# Reshaping a minibinder against a BolA family transcriptional regulator

The starting design is a 65-residue minibinder that lays a four-stranded sheet and its loops against a BolA family transcriptional regulator. Every complex described here is a computed model, and every binding outcome is a prediction drawn from those models rather than a measurement.

Target sequence: MSTSSATNATTLSDSAPTAKALQQALQVLQPEHMTLINESISHAGYFEGKESHFKLTIVSNDFTGKRLVARHQLVYDLVADLLTSKGGNVHALAIHAYTPDEWQGQSPDSPNCAGQNAS

Starting binder sequence: SNLYYYERKIEGEIYDFIYNDGIKYAQVLNDNQQVELMFDVKDEKEFKKQMRKIVRKIKRRLKRR

Modelled complex:
Amino acid sequence: MSTSSATNATTLSDSAPTAKALQQALQVLQPEHMTLINESISHAGYFEGKESHFKLTIVSNDFTGKRLVARHQLVYDLVADLLTSKGGNVHALAIHAYTPDEWQGQSPDSPNCAGQNAS
Amino acid sequence: SNLYYYERKIEGEIYDFIYNDGIKYAQVLNDNQQVELMFDVKDEKEFKKQMRKIVRKIKRRLKRR
Repeated sequence: MSTSSATNATTLSDSAPTAKALQQALQVLQPEHMTLINESISHAGYFEGKESHFKLTIVSNDFTGKRLVARHQLVYDLVADLLTSKGGNVHALAIHAYTPDEWQGQSPDSPNCAGQNAS
Repeated sequence: SNLYYYERKIEGEIYDFIYNDGIKYAQVLNDNQQVELMFDVKDEKEFKKQMRKIVRKIKRRLKRR
């Protein structure tokens, strides 16, 4: 698997309306990178098309200066209407929230950059 | 929604325990900020009970390194 494709989020609008709604709600953060994986198949009560468990990786400058819990709170606030507590489908959301500076250190395969970690 | 957050230093590594009371869901992030465990929990009391068990399990694992 080439890591050069990690910068492009896959649109799932036709068969994955919940994933699409999550991605749209999170665009407020203007993410430089976002990956959203439906992991519902790995959980009890699965049925085809279920969208209850997601793994999110999101890279945004809006996380700069925020500690982990504040980043998680920001994400949860933005997607609140999609959570089961508000009648949506999302029961569980694993959140990996990075600043761009943090992400460049974890993404060694940015093909156009020599790993410029200024600070 | 109300997030409950606990930081634990376990054998020199920092683990973050986050519980979202709105959806009754918890996750544990390791020292590299990767989600290592995820679980349902009925309330904060149960979350704290589970956290203690998980801290002991992680401690045993890290001591074996």

The binder covers two neighboring surfaces. Its L3, Y5, D16, I18, N20 and L29 lie along the target helix bearing L68, V69, H72, Q73 and Y76. Its Y25, Q34, V35, M38 and D40 follow the target from H91 to Y98, a stretch that is mostly strand. Binder Q27 spans the two, hydrogen bonding to target Y76 and to the backbone of L93 and I95.

## Step 1: L3A and M38I

Binder L3, on the first strand, nestles among target V69, H72, Q73 and Y76, while M38, on the fourth, rests on target A94. With both swaps, the predicted interaction suffers badly.

The variant has no reliable placement, so its contacts cannot be read. Alanine probably leaves a hollow against the helix, though M38I may share the blame.

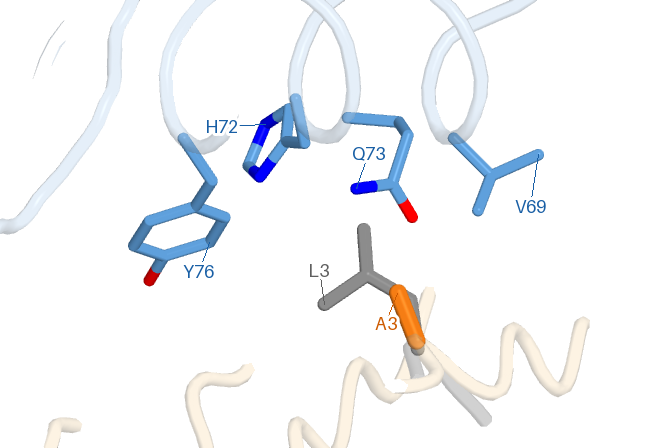
L3A overlaid on the earlier pose, with the old side chain in gray, the new one in orange, and target V69, H72, Q73 and Y76 in blue. Each close-up shows one of several predicted models, with close polar atoms joined by dashes; the text goes by what most predictions agree on, which may be fewer bonds.

## Step 2: N20Q

Binder N20, on the second strand, leans against target Y76. The N20Q variant's affinity is estimated to be far lower than that of the running best, still the starting design.

The model no longer settles on a binding mode. Glutamine keeps the amide and adds just one methylene, which suggests that reach is tightly constrained here.

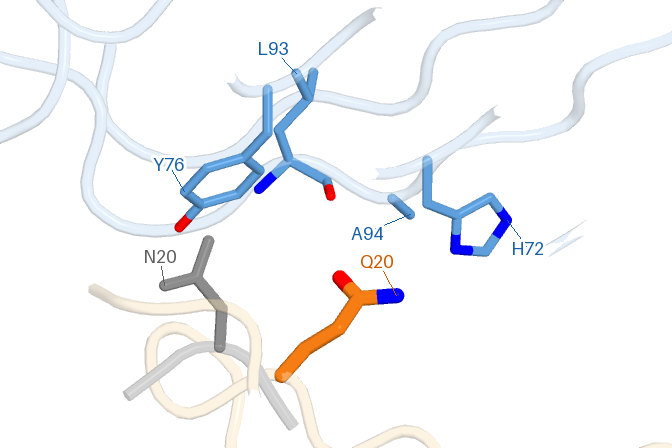
N20Q with target H72, Y76, L93 and A94.

## Step 3: N20E and Q33Y

Binder N20, beside target Y76, becomes glutamate, and loop residue Q33, which grazes target R71, H96, A97, Y98 and E102, becomes tyrosine. The predicted effect is strongly unfavorable for binding.

Again no trustworthy complex emerges. Glutamate is as long as glutamine and adds a charge, so it could account for the loss, but the tyrosine is not tested separately.

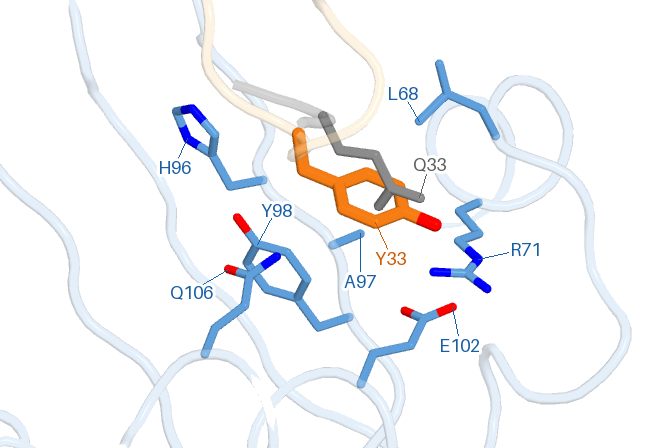
Q33Y overlaid on the earlier pose, with target residues including R71, H96, A97, Y98 and E102.

## Step 4: I18M and Q27V

Binder I18, on the second strand, sits against target L68 and H72. Q27, on the third, makes the hydrogen bonds linking the target's helix and strand. The modelled interaction suffers heavily from this pair.

The binder's position becomes uncertain. Valine cannot make those side-chain hydrogen bonds, and methionine is more flexible than isoleucine, so either swap could be responsible.

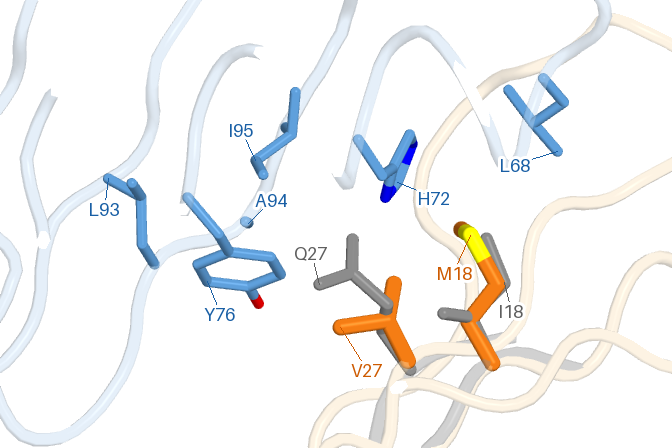
Q27V and I18M overlaid on the earlier pose, with target L68, H72, Y76, L93, A94 and I95.

## Step 5: L3I and Q27T

These swaps alter binder L3, on the target helix, and Q27, which reaches target Y76, L93 and I95. Estimated affinity falls far below that of the running best.

There is no dependable pose to inspect. Both new residues branch at the beta carbon: isoleucine may fit the helix poorly, and threonine is probably too short to bond as glutamine does.

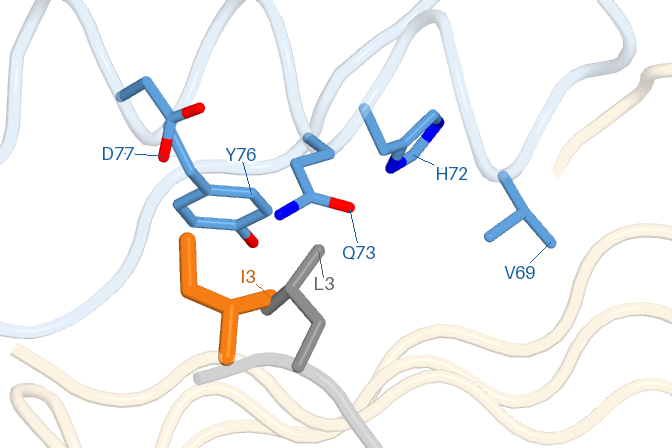
L3I with target V69, H72, Q73, Y76 and D77.

## Step 6: L29R and V35I

Binder L29, on the third strand, touches target L68 and H72. Loop residue V35 contacts target A94 and H96, and its backbone hydrogen bonds to H96. The computed effect on binding is very unfavorable.

The variant cannot be placed with confidence. A charged arginine beside hydrophobic target L68 is a plausible cause, although the extra bulk of V35I may also matter.

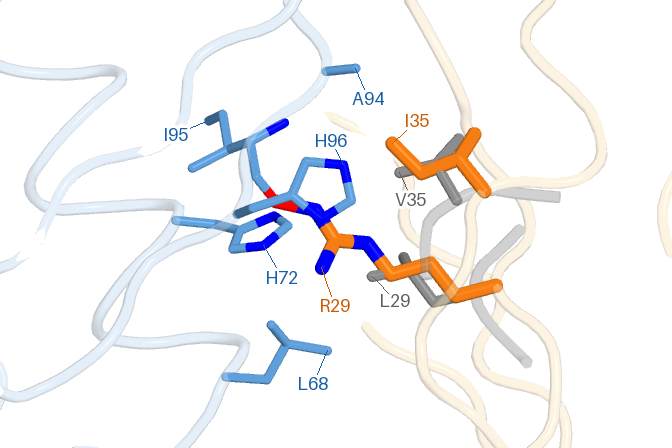
L29R and V35I with target L68, H72, A94, I95 and H96.

## Step 7: V35Q

Still on the starting design, binder V35 alone changes, putting a longer, polar side chain where valine meets target A94 and H96. The predicted interaction benefits greatly, and this variant becomes the running best.

Q35 itself holds no consistent contact in this model, but other binder residues rearrange. Q33 now hydrogen bonds to the backbone of target A97 and lies against Y98. Binder Q27 settles onto target A94 while giving up its bonds to Y76 and L93, and binder L29 leaves target L68. The gain may come from the loop reseating, though these mixed changes do not clearly explain its size.

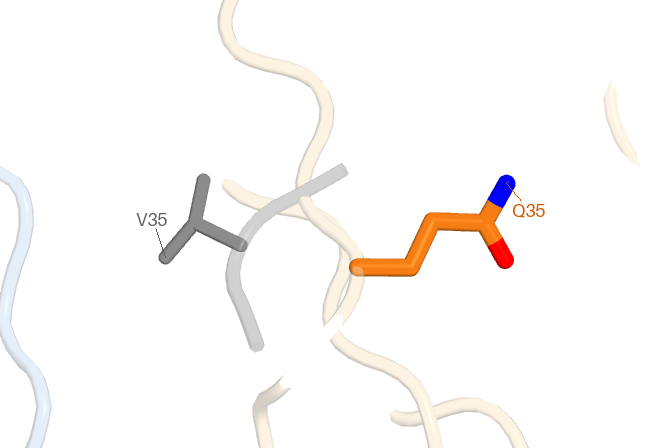
V35Q with the old binder overlaid on the new pose and no target residue near enough to draw.

## Step 8: L3I and E36R

Binder L3 still sits among target V69, H72, Q73 and Y76. E36, on the fourth strand, forms a salt bridge with target K55 and a hydrogen bond with H96. The variant's affinity is estimated to be far below that of the running best.

The pose shifts. Binder I3 keeps only target Y76, while R36 lies on target H96 and bonds to the backbone of I95. Binder D16 gains a salt bridge with target R67, but D16 and I18 lose target L68, and I23 loses target L83. Both the charge reversal near target K55 and the poorer fit on the helix could contribute.

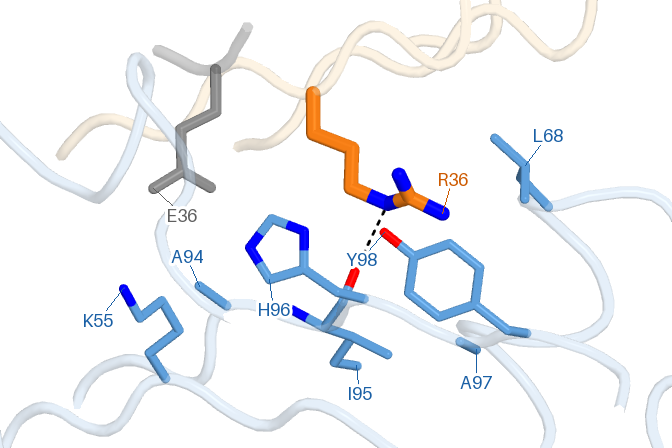
E36R with target residues including K55, I95 and H96.

## Step 9: Y25F and M38E

Binder Y25, on the third strand, touches target A92, and M38 touches target A94. The predicted effect is favorable for binding, and both swaps join V35Q in the running best.

F25 now spreads across target A92, L93 and A94, as though losing the hydroxyl lets the ring seat better on this nonpolar patch. E38 ends up near target E39, where like charges should repel. The phenylalanine looks the likelier source of the gain, but the pair does not isolate it.

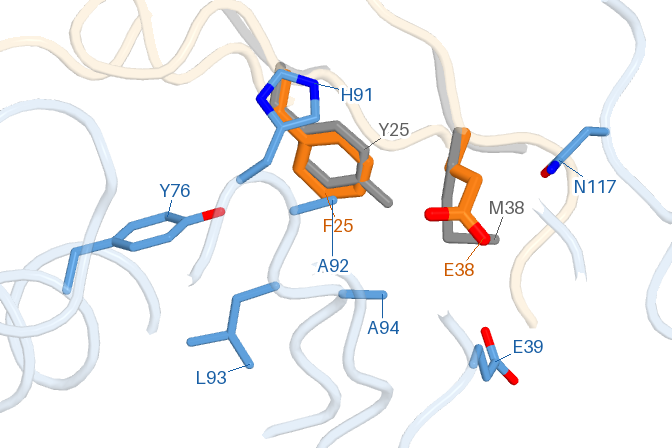
Y25F and M38E with target residues including E39, A92, L93 and A94.

## Step 10: I23F and D40S

Binder I23, in a loop, tucks against target L83 and H91. D40, on the fourth strand, touches that same histidine and hydrogen bonds to it. The modelled interaction suffers severely.

No convincing arrangement is found. Phenylalanine may be too bulky for this corner, and serine may forfeit the hydrogen bond; this step cannot separate the two.

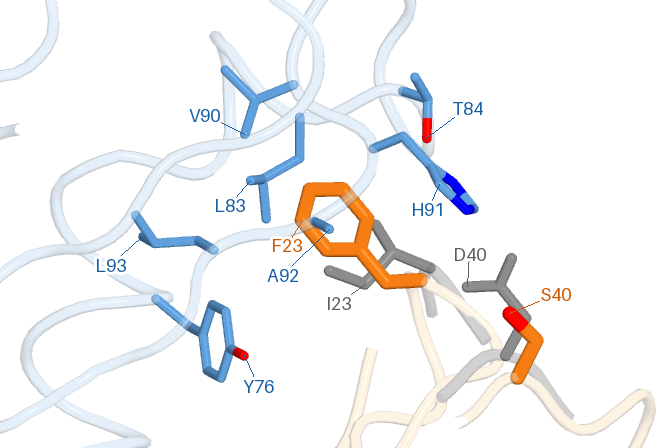
I23F and D40S overlaid on the earlier pose, with target residues including L83, T84, V90 and H91.

## Step 11: N20D and Q35K

Binder N20 rests on target Y76, while Q35 now just brushes target A94 and H96. Predicted affinity is much lower than for the running best.

The pose is again unresolved. Aspartate keeps asparagine's size, so its charge may be the trouble, or the lysine may unsettle the loop. All three variants that replace N20 fare poorly, though only N20Q tests the position alone.

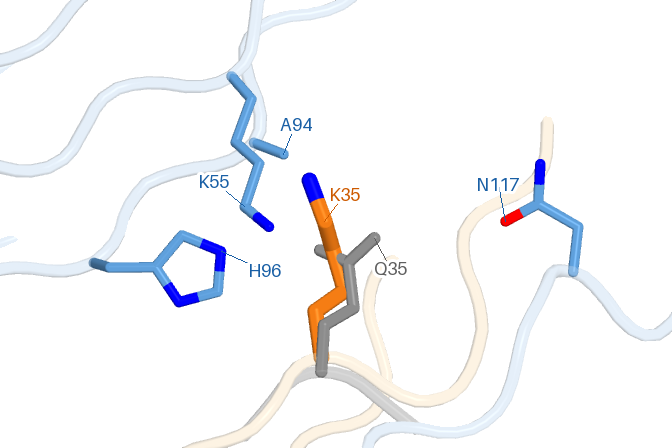
Q35K overlaid on the earlier pose, with target K55, A94, H96 and N117.

## Step 12: L29F and D40S

In the running best, binder L29 only skims target L68, H72, I95 and H96, and D40 still bonds to target H91. The computed effect on binding is favorable, and both swaps are carried forward.

F29 makes firm contact with target L68 and H72, and binder Q27 gains contact with target I95. S40 hardly reaches target H91, binder D16 loses target L68, and the backbone of binder Q33 loses a hydrogen bond to target H96. The larger ring plausibly fills space that leucine left open, though the credit belongs to the pair. Since D40S is tolerated here, I23F becomes the main suspect in step 10.

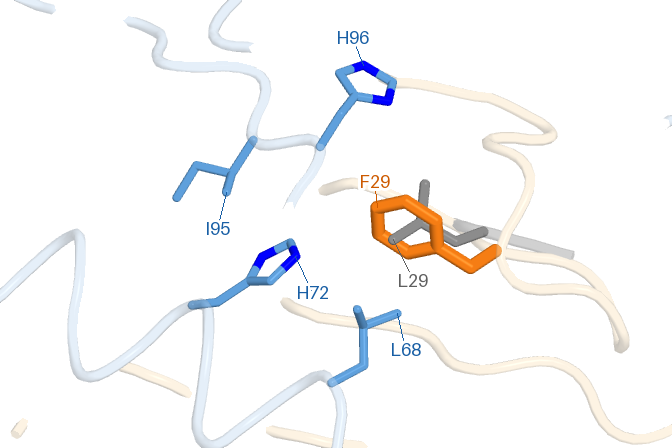
L29F with target L68, H72, I95 and H96.

## Step 13: L3F and Q34I

Binder L3 retains its seat among target V69, H72, Q73 and Y76, whereas loop residue Q34 no longer has a lasting target contact. The predicted interaction suffers greatly.

F3 touches the same residues as leucine, and I34 stays unengaged, so the contacts do not explain the loss. The ring may fit awkwardly, or isoleucine may change the loop's preferred shape.

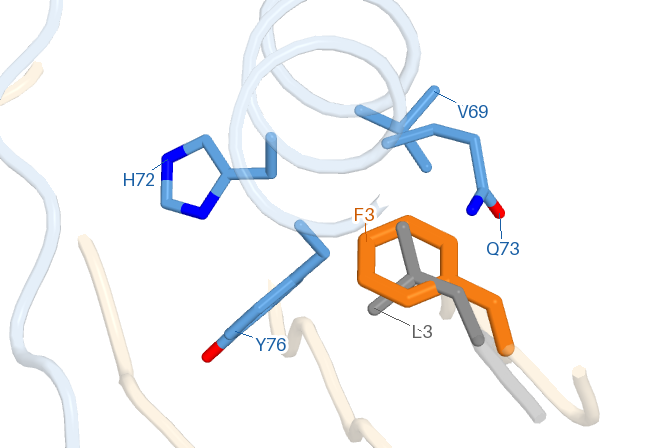
L3F with target V69, H72, Q73 and Y76.

## Step 14: Q33N

Binder Q33 now makes only glancing contact with target L68, R71, A97, Y98 and E102. The Q33N variant's affinity is estimated to be close to that of the running best, which stays unchanged.

The shorter amide grazes only target L68, suggesting that those peripheral contacts contribute little at this stage.

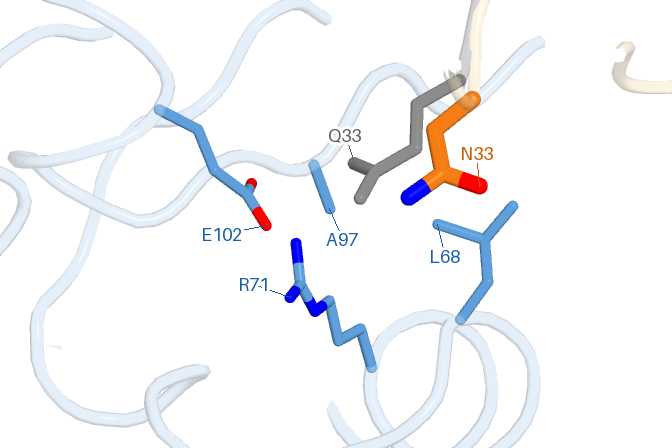
Q33N with target L68, R71, A97 and E102.

## Step 15: Y5A

Binder Y5, on the first strand, lies against target V69. Trimming it to alanine is predicted to be about neutral for binding, and the swap is not kept.

A5 still touches target V69, so the useful part of this contact probably lies near the backbone, with little need for the ring.

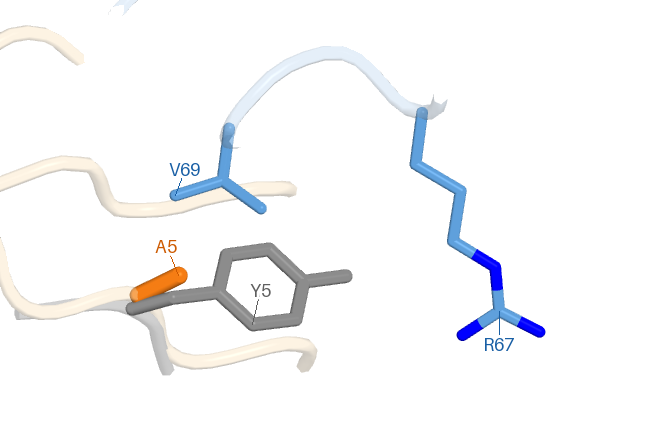
Y5A with target R67 and V69.

## Step 16: D31N

Binder D31 sits in a loop with no persistent target contact. The modelled interaction is essentially unaffected by the swap, and the running best keeps aspartate.

N31 is just as uninvolved, which presumably explains why removing the charge matters so little.

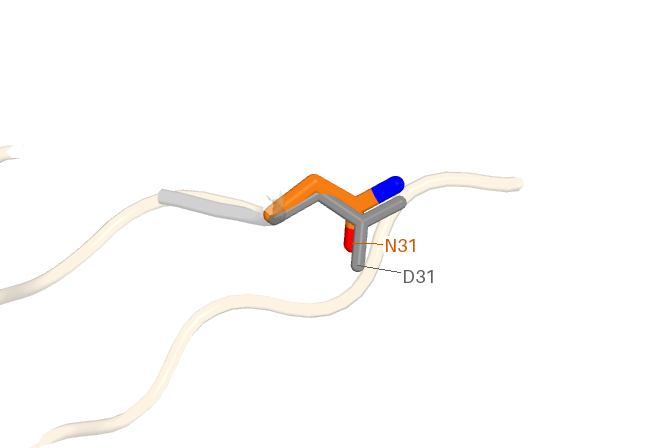
D31N, with no target residue near enough to draw.

## Step 17: F25L

Binder F25 covers target A92, L93 and A94. With leucine there, estimated affinity is far lower than that of the running best, so phenylalanine stays.

L25 keeps target A92 and L93 but misses A94. Binder Q27 also stops resting on target I95, while binder I23 picks up target Y76. This single swap suggests that hydrophobicity alone is not enough, and that the patch needs the breadth of a ring.

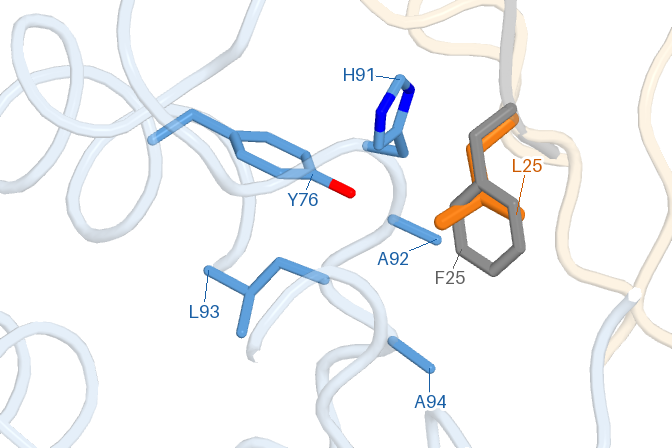
F25L with target Y76, H91, A92, L93 and A94.

## The final design: Y25F, L29F, V35Q, M38E and D40S

The overall best is the design from step 12, which has a confidently modelled interface and is predicted to bind far better than the start.

Final binder sequence: SNLYYYERKIEGEIYDFIYNDGIKFAQVFNDNQQQELEFSVKDEKEFKKQMRKIVRKIKRRLKRR

In this model, binder Q35 lies against target H96 and hydrogen bonds to it, an interaction absent when the swap first appears. Binder S1 retains its original hydrogen bond to target Q73.

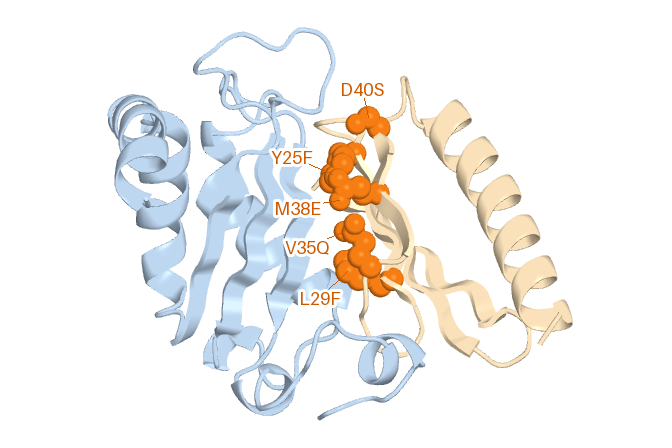
The whole final complex, with the target in pale blue, the binder in pale orange, and side chains that differ from the start as orange spheres.

## What this target wants from a binder

Along the target helix from L68 to Y76, the predictions favor closely fitted, mostly hydrophobic side chains: leucine at binder position 3, isoleucine at 18 and phenylalanine at 29, with a short, neutral asparagine at 20. Along the target strand, they favor phenylalanine at binder position 25, glutamine at 27 to reach the backbone of target I95, and glutamine at 35 beside target H96. Binder I23 covers target L83 and H91. The evidence is cleanest for positions 20, 25 and 35, each of which is changed alone.

The predictions argue against lengthening binder N20 or trading the F25 ring for leucine. Less directly, paired swaps warn against reshaping L3, shortening Q27, enlarging I23, or placing positive charge at binder positions 29, 35 or 36. Binder positions 5, 31 and 33 tolerate the single swaps tried, and the hydrogen bond from D40 appears dispensable. Binder E38 remains near the like charge of target E39, so its presence in the final design is no evidence that an acid is preferred there.